# Fitting an antibody to a charged loop on YcnE

A surface crowded with lysines and glutamates poses an awkward chemical problem. Its charges are comfortable in water, and a binder that covers them must offer something in return without bringing like charges together. The site here, on the monooxygenase YcnE from Clostridiaceae, was such a surface, and the binder was an antibody Fv.

Target sequence: MITIISNNIIQEQKQQTFLSIVKKMAEESRKEKGCISYTIHQNTQNSLHYCIIEQWEDENAISYHNNTEHFKTLVPQIRECRTEQKQINHFRIMNI

Starting design: VH: EVQLVESGGGVVQPGRSLRLSCAASGFTFSKYWMHWVRQAPGRGLEWVAVIRWNGEQKHYVDSVKGRFTISRDNSKNTLYLQMNSLRAEDTAVYFCASERGRRPSYMKYWGQGTLVTVSS VL: DIQMTQSPSSLSASVGDRVTITCRASQSNVKEVNWYQQKPGKAPNLLIFAANKLQSGVPSRFSGSGSGTEFTLTISSLQPEDFAAYYCLQGQSYPLTFGQGTRLEIK

A model of the two together, with the target as the first chain:
């Protein structure tokens, strides 16, 4: 199981556009068989900062996701909403 | 020997409810995703619902969302389908099927089905 | 949603014939396509998974091919037990969707 955490700083005037786009991204991504969860979080101390937390079954699930029509269509639109490059990290669950 | 045995089918009037069960044996039920697939008389197969091996993810065909609930009890090796607000178009043989928990995935084991008839 | 369009809907053939059944996906990049055989009054049986992998215990006269949008099931030399209904299934995106089915009948 792989967790992806991405941090997005959004242009103030594009906040509603961003939320509309990521709602569609989340809905379509949750239909993918390898998607365990897909959630959007707003920073409680910076309303323009959103964190997307994704859980995928494995790297093959992520590779499939990156090649879907919804990914290819919506990712460029999300990019246009950001003020800067997103921060993204991949994590493996540690069984402790 | 692997077995999946459906039960709970019958004849009911529209708007009524039924609960289907699927009893599993001969394999580690708690490692498998479980599906319901239906087939109206003389028609093709239609996928209805799936539940993850741990019960935490569920998906449904649009025509049953809000009316049908898939569930499982891993301590009893049993899959369920609660069917509320039944309609004539829900008339079908209902199969349960088990899916491998890893890719490539496919429905490996199938039951023989239970008939649900919804008519006045 | 991904739709699977299966053709032909019915087919008559003789023992020993080569038969091809086709499914087309409504979206590109589909890879997890399974093929099932169903005899009257019975549950479906898996023949092919992941488009081209033969299930254990299935005769080698069955084969699958395709990727992206077009997928085929081929029976290289029909046997009497092969007269049945056949279904493709895309197992990649929910809702899972079957093709409409193909009835294969003896000529």
């Amino acid at each position: 199981m792989i967790t992806i955490i991405s941090n997005n700083i959004i242009q103030e005037q594009k906040q509603q556009t961003f939320l509309s786009i990521v709602k569609k991204m989340a809905e379509e991504s949750r239909k993918e068989k390898g998607c365990i969860s897909y959630t959007i979080h707003q920073n409680t101390q910076n309303s323009l900062h959103y964190c997307i937390i994704e859980q995928w079954e494995d790297e093959n699930a992520i590779s499939y996701h990156n090649n879907t029509e919804h990914f290819k269509t919506l990712v460029p639109q999300i990019r246009e909403c950001r003020t800067e490059q997103k921060q993204i990290n991949h994590f493996r669950i540690m069984n402790i | 020997e692997v077995q999946l045995v459906e039960s709970g089918g019958g004849v009911v009037q529209p708007g009524r409810s039924l609960r289907l069960s699927c009893a599993a044996s001969g394999f580690t039920f708690s490692k498998y995703w479980m599906h319901w697939v239906r087939q109206a008389p003389g028609r093709g197969l239609e996928w209805v619902a799936v539940i993850r091996w741990n019960g935490e993810q569920k998906h449904y065909v649009d025509s049953v969302k809000g009316r049908f609930t898939i569930s499982r009890d891993n301590s009893k090796n049993t899959l369920y389908l609660q069917m509320n607000s039944l309609r004539a178009e829900d008339t079908a043989v209902y199969f349960c099927a088990s899916e491998r928990g890893r890719r490539p995935s496919y429905m490996k084991y199938w039951g023989q089905g239970t008939l649900v008839t919804v008519s006045s | 949603d991904i739709q699977m369009t299966q053709s032909p809907s019915s087919l008559s053939a003789s023992v020993g014939d080569r038969v091809t059944i086709t499914c087309r996906a409504s979206q590109s990049n589909v890879k997890e396509v399974n093929w099932y055989q169903q005899k009257p009054g019975k549950a479906p049986n898996l023949l092919i998974f992941a488009a081209n992998k033969l299930q254990s215990g299935v005769p080698s006269r069955f084969s699958g091919s395709g990727s992206g949008t077009e997928f085929t099931l081929t029976i290289s030399s029909l046997q009497p037990e092969d007269f049945a209904a056949y279904y493709c299934l895309q197992g990649q995106s929910y809702p899972l969707t079957f093709g409409q089915g193909t009835r294969l009948e003896i000529k």

All structures and outcomes here were computed by prediction, and none was measured in an experiment. Numbering is sequential along each chain. Antibody residues are marked heavy or light, and the rest belong to the target.

At the start, heavy Glu99 formed a salt bridge with target Lys33, which also hydrogen-bonded to heavy Ser105 and the backbone of light Gly91. Light Gln92 and light Tyr94 paired backbone to backbone with target Lys33 and Lys31, respectively. Each mutant was built on, and compared with, the best design so far, called the working design.

## CDR-H2, CDR-H3 and the light-chain loops

The first mutant combined heavy Arg52 to Gln, heavy Arg103 to Asn and light Asn29 to Gln, and it ranked lower. The original residues had only grazed the target, and the mutant could not be placed reliably, so the contacts left the loss unexplained.

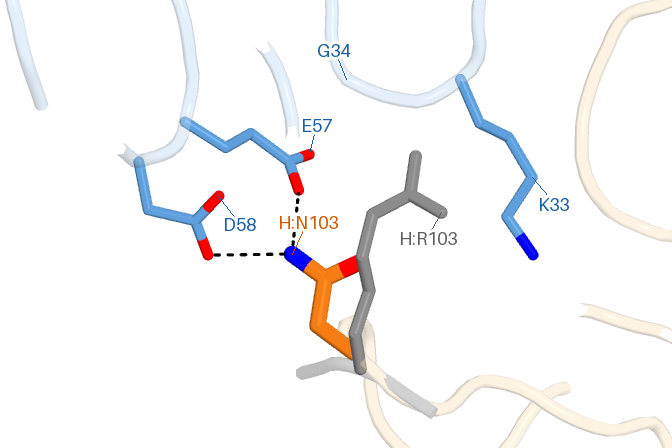
Heavy Arg103 to Asn, with the old side chain in gray, the new one in orange, and target Lys33, Gly34, Glu57 and Asp58 in blue. In every panel, a dashed line is a polar contact in that particular model; the text counts only contacts that most of the models share.

Heavy Arg52 to Phe with light Ser93 to Trp was predicted to be tolerated. Glancing contacts became packing, the phenylalanine against target Ile36 and the tryptophan against Lys31, Glu32, Thr68 and His70. However, the antibody shifted and lost other interactions, including light Asp1's salt bridge to target Lys31, which may have offset the new packing. Neither substitution was kept.

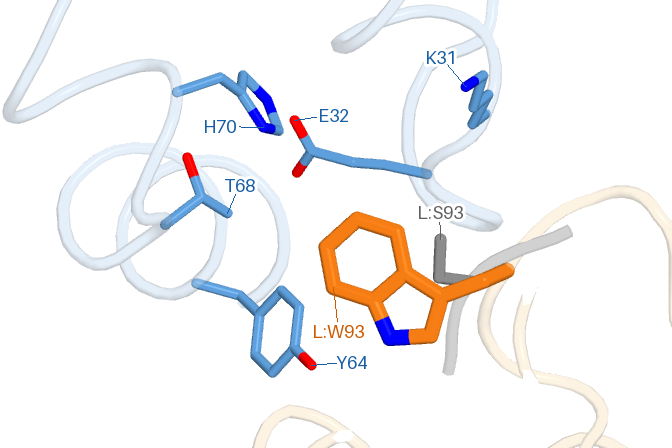
Light Ser93 to Trp beside target Lys31, Glu32, Tyr64, Thr68 and His70.

Changing heavy Glu99 to Met, heavy Arg103 to Thr and light Gly91 to Leu left the ranking about level. Target Lys33 lost its salt bridge and its bond to the light Gly91 backbone, but heavy Ser105 and light Glu32 settled against it, perhaps compensating. The starting design stayed in place.

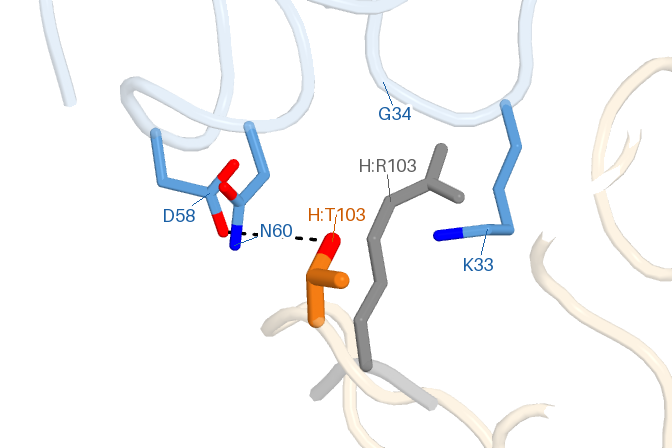
Heavy Arg103 to Thr near target Lys33, Gly34, Asp58 and Asn60.

Heavy Arg103 to Glu, light Ser28 to His and light Asn29 to Ile together brought a large predicted loss. The serine had hydrogen-bonded to target Glu69, while the others made only faint contact. With no trustworthy model of the new complex, the cause remained open.

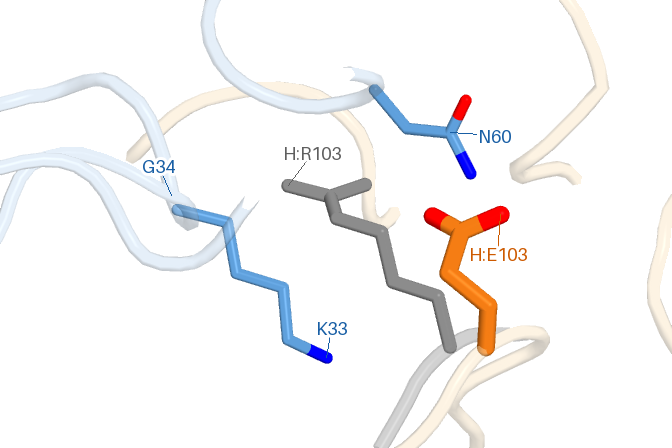
Heavy Arg103 to Glu with target Lys33, Gly34 and Asn60.

Heavy Trp53 to Glu, made alone, was predicted to be advantageous and entered the working design. Neither side chain held a steady contact with the target, so the effect was probably indirect. Heavy Trp33 now lay against target Lys33, and heavy Arg52 and heavy Gln57 hydrogen-bonded to the backbone of Lys33 and Ile36, respectively, although light Asp1's salt bridge and light Gln92's bond to target Tyr64 disappeared. Removing a bulky ring may have let its neighbours settle differently.

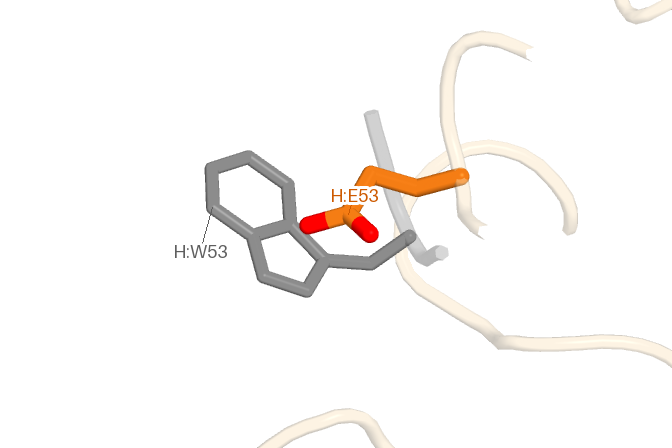
Heavy Trp53 to Glu, with no target residue near enough to be drawn.

Heavy Ser105 to Val plus light Asn29 to Asp ranked far lower. Valine lacks the hydroxyl that had bonded to target Lys33, and aspartate put a charge where a neutral amide had rested on target Asn67. Either could have mattered, but the predicted placement was too uncertain to tell.

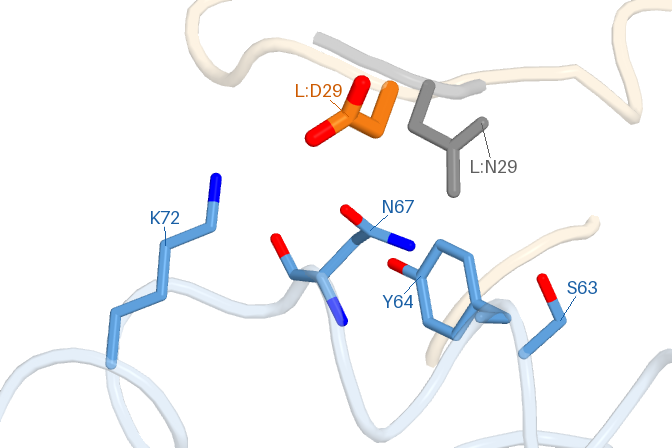
Light Asn29 to Asp among target Ser63, Tyr64, Asn67 and Lys72.

With heavy Arg52 to Glu and light Asn29 to Leu, predicted affinity was lower. The arginine had bonded to the target's Lys33 backbone and paired with Glu57, which a glutamate might repel. Yet no dependable pose emerged, as with every mutant that replaced light Asn29, so the leucine was also a suspect.

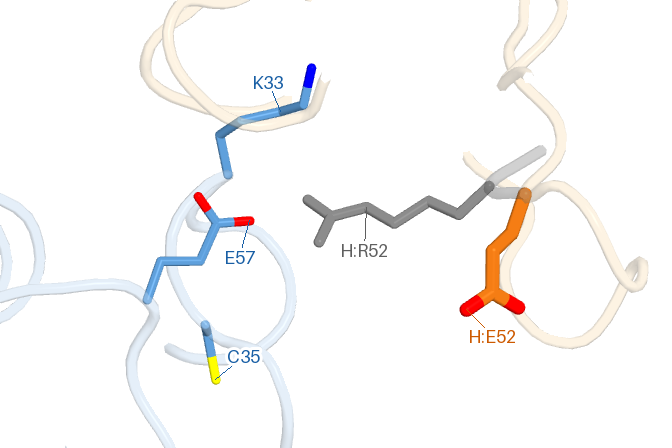
Heavy Arg52 to Glu alongside target Lys33, Cys35 and Glu57.

## CDR-L3 and its heavy-chain neighbours

Heavy Gly101 to Arg with light Ser93 to Met gave a predicted gain, and both were carried forward. Heavy position 101 had no lasting target contact before or after. At light 93, serine had only brushed the surface, whereas methionine packed against target Lys31, Glu32 and Tyr64. Even charged residues have hydrocarbon stems, and a flexible, nonpolar side chain plausibly suited these and the adjacent ring.

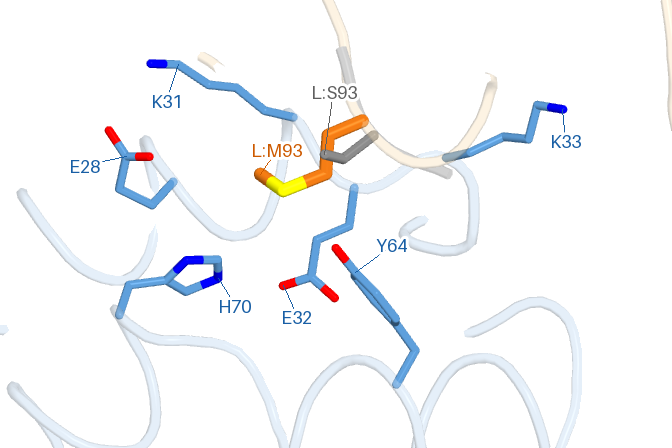
Light Ser93 to Met with target Glu28, Lys31, Glu32, Lys33, Tyr64 and His70.

Light Tyr94 to Ser made little predicted difference and was not adopted. The ring's packing against target Lys31 and Lys33 vanished, but the backbone hydrogen bond to Lys31 survived, and heavy Arg52 changed partners. The main chain here seemed to matter more than the ring.

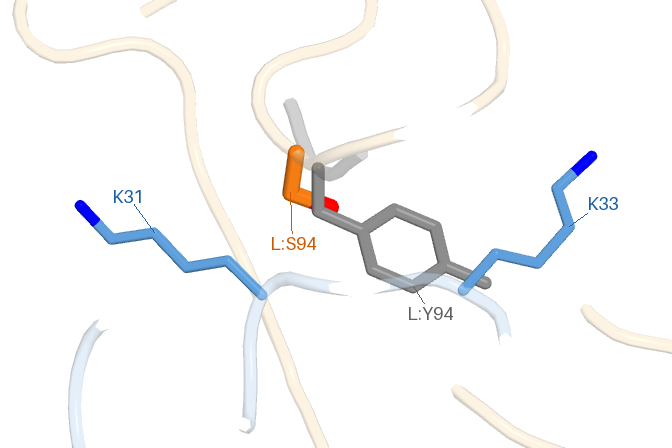
Light Tyr94 to Ser next to target Lys31 and Lys33.

Light Gly91 to Lys was predicted to be damaging. Where the glycine backbone had hydrogen-bonded to target Lys33, another positive charge now sat close by, and heavy Arg52 lost its bridge to target Glu57. Leucine had been tolerated here in a combined mutant, making repulsion a likelier explanation than bulk.

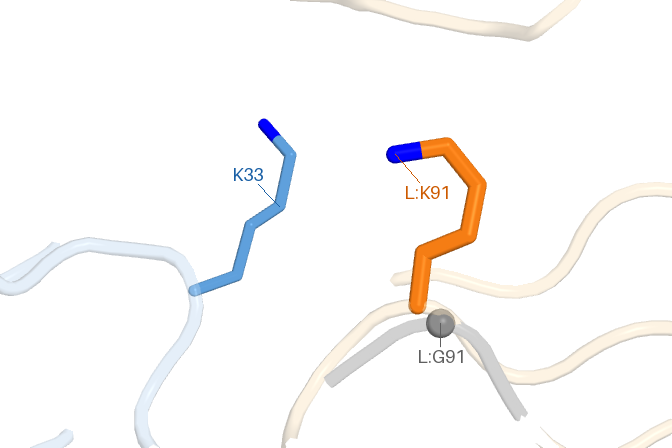
Light Gly91 to Lys and target Lys33.

Heavy Gln57 to Tyr with light Tyr94 to Ala ranked about the same, leaving the working design unchanged. The new tyrosine traded contacts with target Ile36 for packing against Arg30 and Ser37 and hydrogen bonds to Arg30 and the Tyr38 backbone, apparently for no net benefit. Alanine, like serine, preserved the backbone bond to target Lys31.

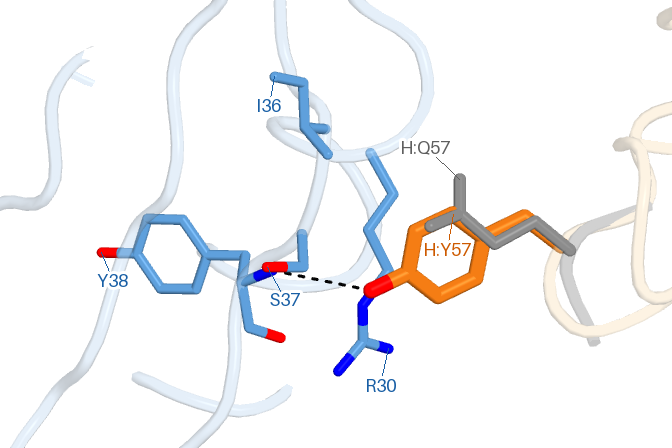
Heavy Gln57 to Tyr near target Arg30, Ile36, Ser37 and Tyr38, with the old binder laid onto the new pose.

Changing light Met93 to Ser produced a predicted loss. Packing against target Lys31, Glu32 and Tyr64 faded to slight contact. Because heavy Arg101 remained, this reversal isolated the methionine and supported its part in the earlier gain.

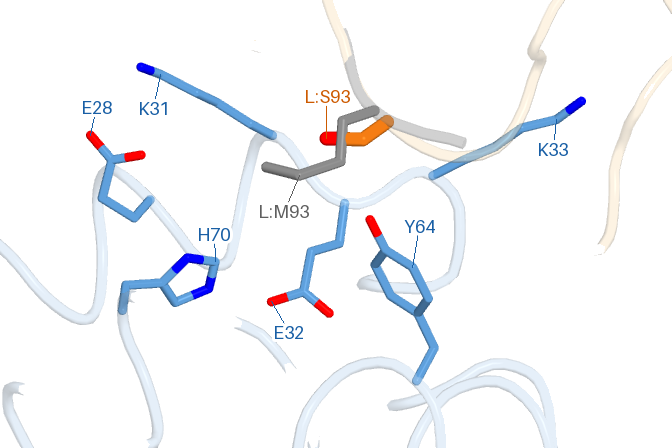
Light Met93 to Ser amid target Glu28, Lys31, Glu32, Lys33, Tyr64 and His70.

## Around target Lys33, Glu57 and Asp58

Heavy Glu99 to Leu with light Glu32 to Gln lowered predicted affinity sharply. In the working design both glutamates formed salt bridges with target Lys33, and neither replacement kept a steady contact. Losing heavy Glu99 had been tolerated while light Glu32 remained, suggesting that the enclosed lysine needed an acidic partner from somewhere.

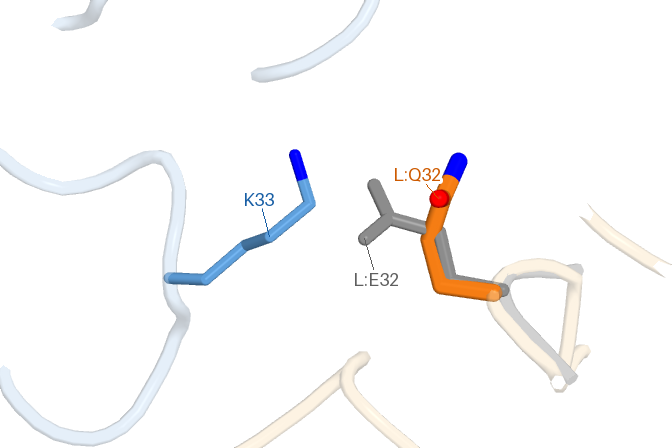
Light Glu32 to Gln beside target Lys33.

The combination of heavy Arg103 to Ser, heavy Ser105 to Asn and light Tyr94 to Glu was predicted to be very damaging. The arginine's salt bridge to target Asp58 disappeared, as did heavy Arg52's to Glu57. Heavy 105 stayed marginal, while light 94 kept its backbone bond but stopped packing against target Lys31. The lost charge pairs may have contributed, though no substitution could be singled out.

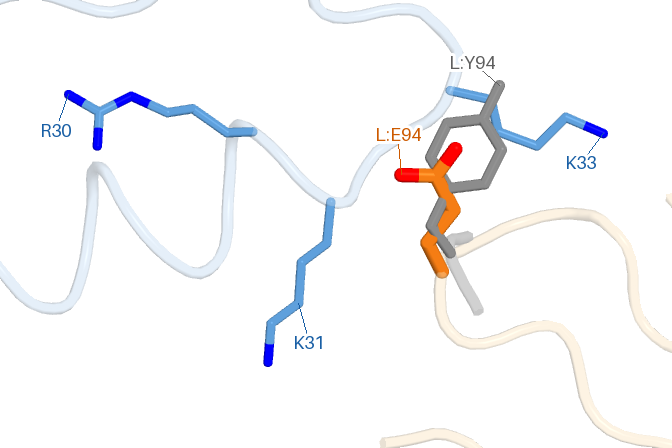
Light Tyr94 to Glu with target Arg30, Lys31 and Lys33.

Light Glu32 to Arg, light Asn52 to Gly and light Leu96 to Glu ranked higher together, and all were kept. Light Glu96 formed a salt bridge with target Lys33 from a previously unengaged position, while light Arg32 paired with target Glu57, which heavy Arg52 released. Light Gly91's bond to Lys33 was lost, and light 52 had no steady contact in either form. Relocating the acid plausibly kept the lysine satisfied while freeing light 32 for the opposite charge, but the substitutions were never separated.

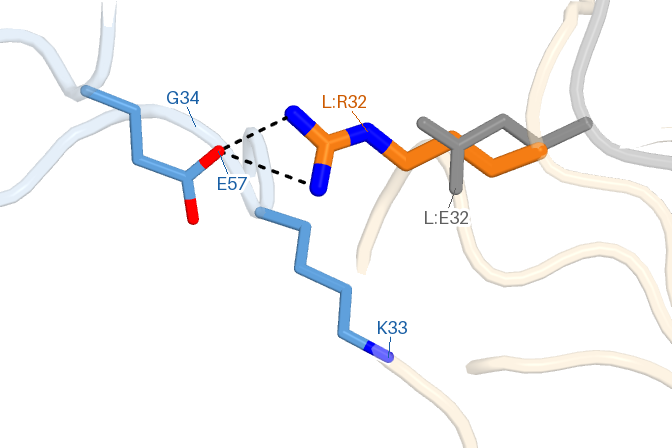
Light Glu32 to Arg near target Lys33, Gly34 and Glu57.

## The whole interface

That mutant was the best overall, ranking far above the start with a confidently predicted interface. It carried heavy Trp53 to Glu and Gly101 to Arg, along with light Glu32 to Arg, Asn52 to Gly, Ser93 to Met and Leu96 to Glu.

Final design: VH: EVQLVESGGGVVQPGRSLRLSCAASGFTFSKYWMHWVRQAPGRGLEWVAVIRENGEQKHYVDSVKGRFTISRDNSKNTLYLQMNSLRAEDTAVYFCASERRRRPSYMKYWGQGTLVTVSS VL: DIQMTQSPSSLSASVGDRVTITCRASQSNVKRVNWYQQKPGKAPNLLIFAAGKLQSGVPSRFSGSGSGTEFTLTISSLQPEDFAAYYCLQGQMYPETFGQGTRLEIK

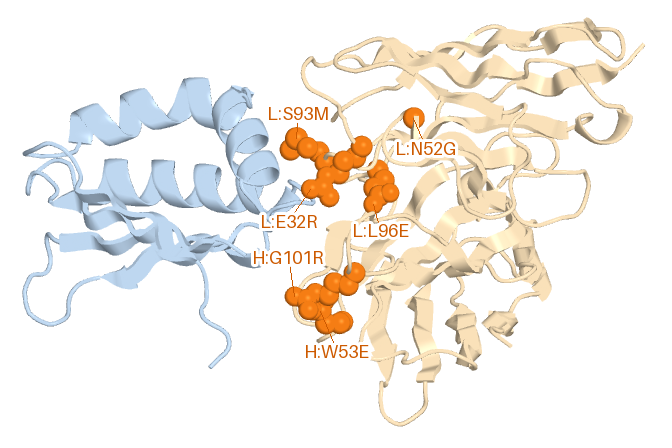
The final complex, with the target in pale blue, the binder in pale orange and side chains that differ from the start as orange spheres.

The predictions favor a binder organized around target Lys33, with acids at heavy 99 and light 96 meeting its charge and heavy Trp33 lying against it. The nearby target acids suit arginines, at light 32 for Glu57 and heavy 103 for Asp58. Methionine at light 93 is preferred to serine over target Lys31, Glu32 and Tyr64, and glutamate to tryptophan at heavy 53, apparently indirectly. The target's backbone is held by the polar side chains of heavy Arg52, Gln57 and His59 and by the main chain of light 92 and 94, where position 94 also accepts small residues.

The predictions argue against leaving target Lys33 without an acidic partner or putting a positive charge beside it at light 91. More tentatively, since neither was changed alone, they favor keeping light Asn29 and heavy Arg103.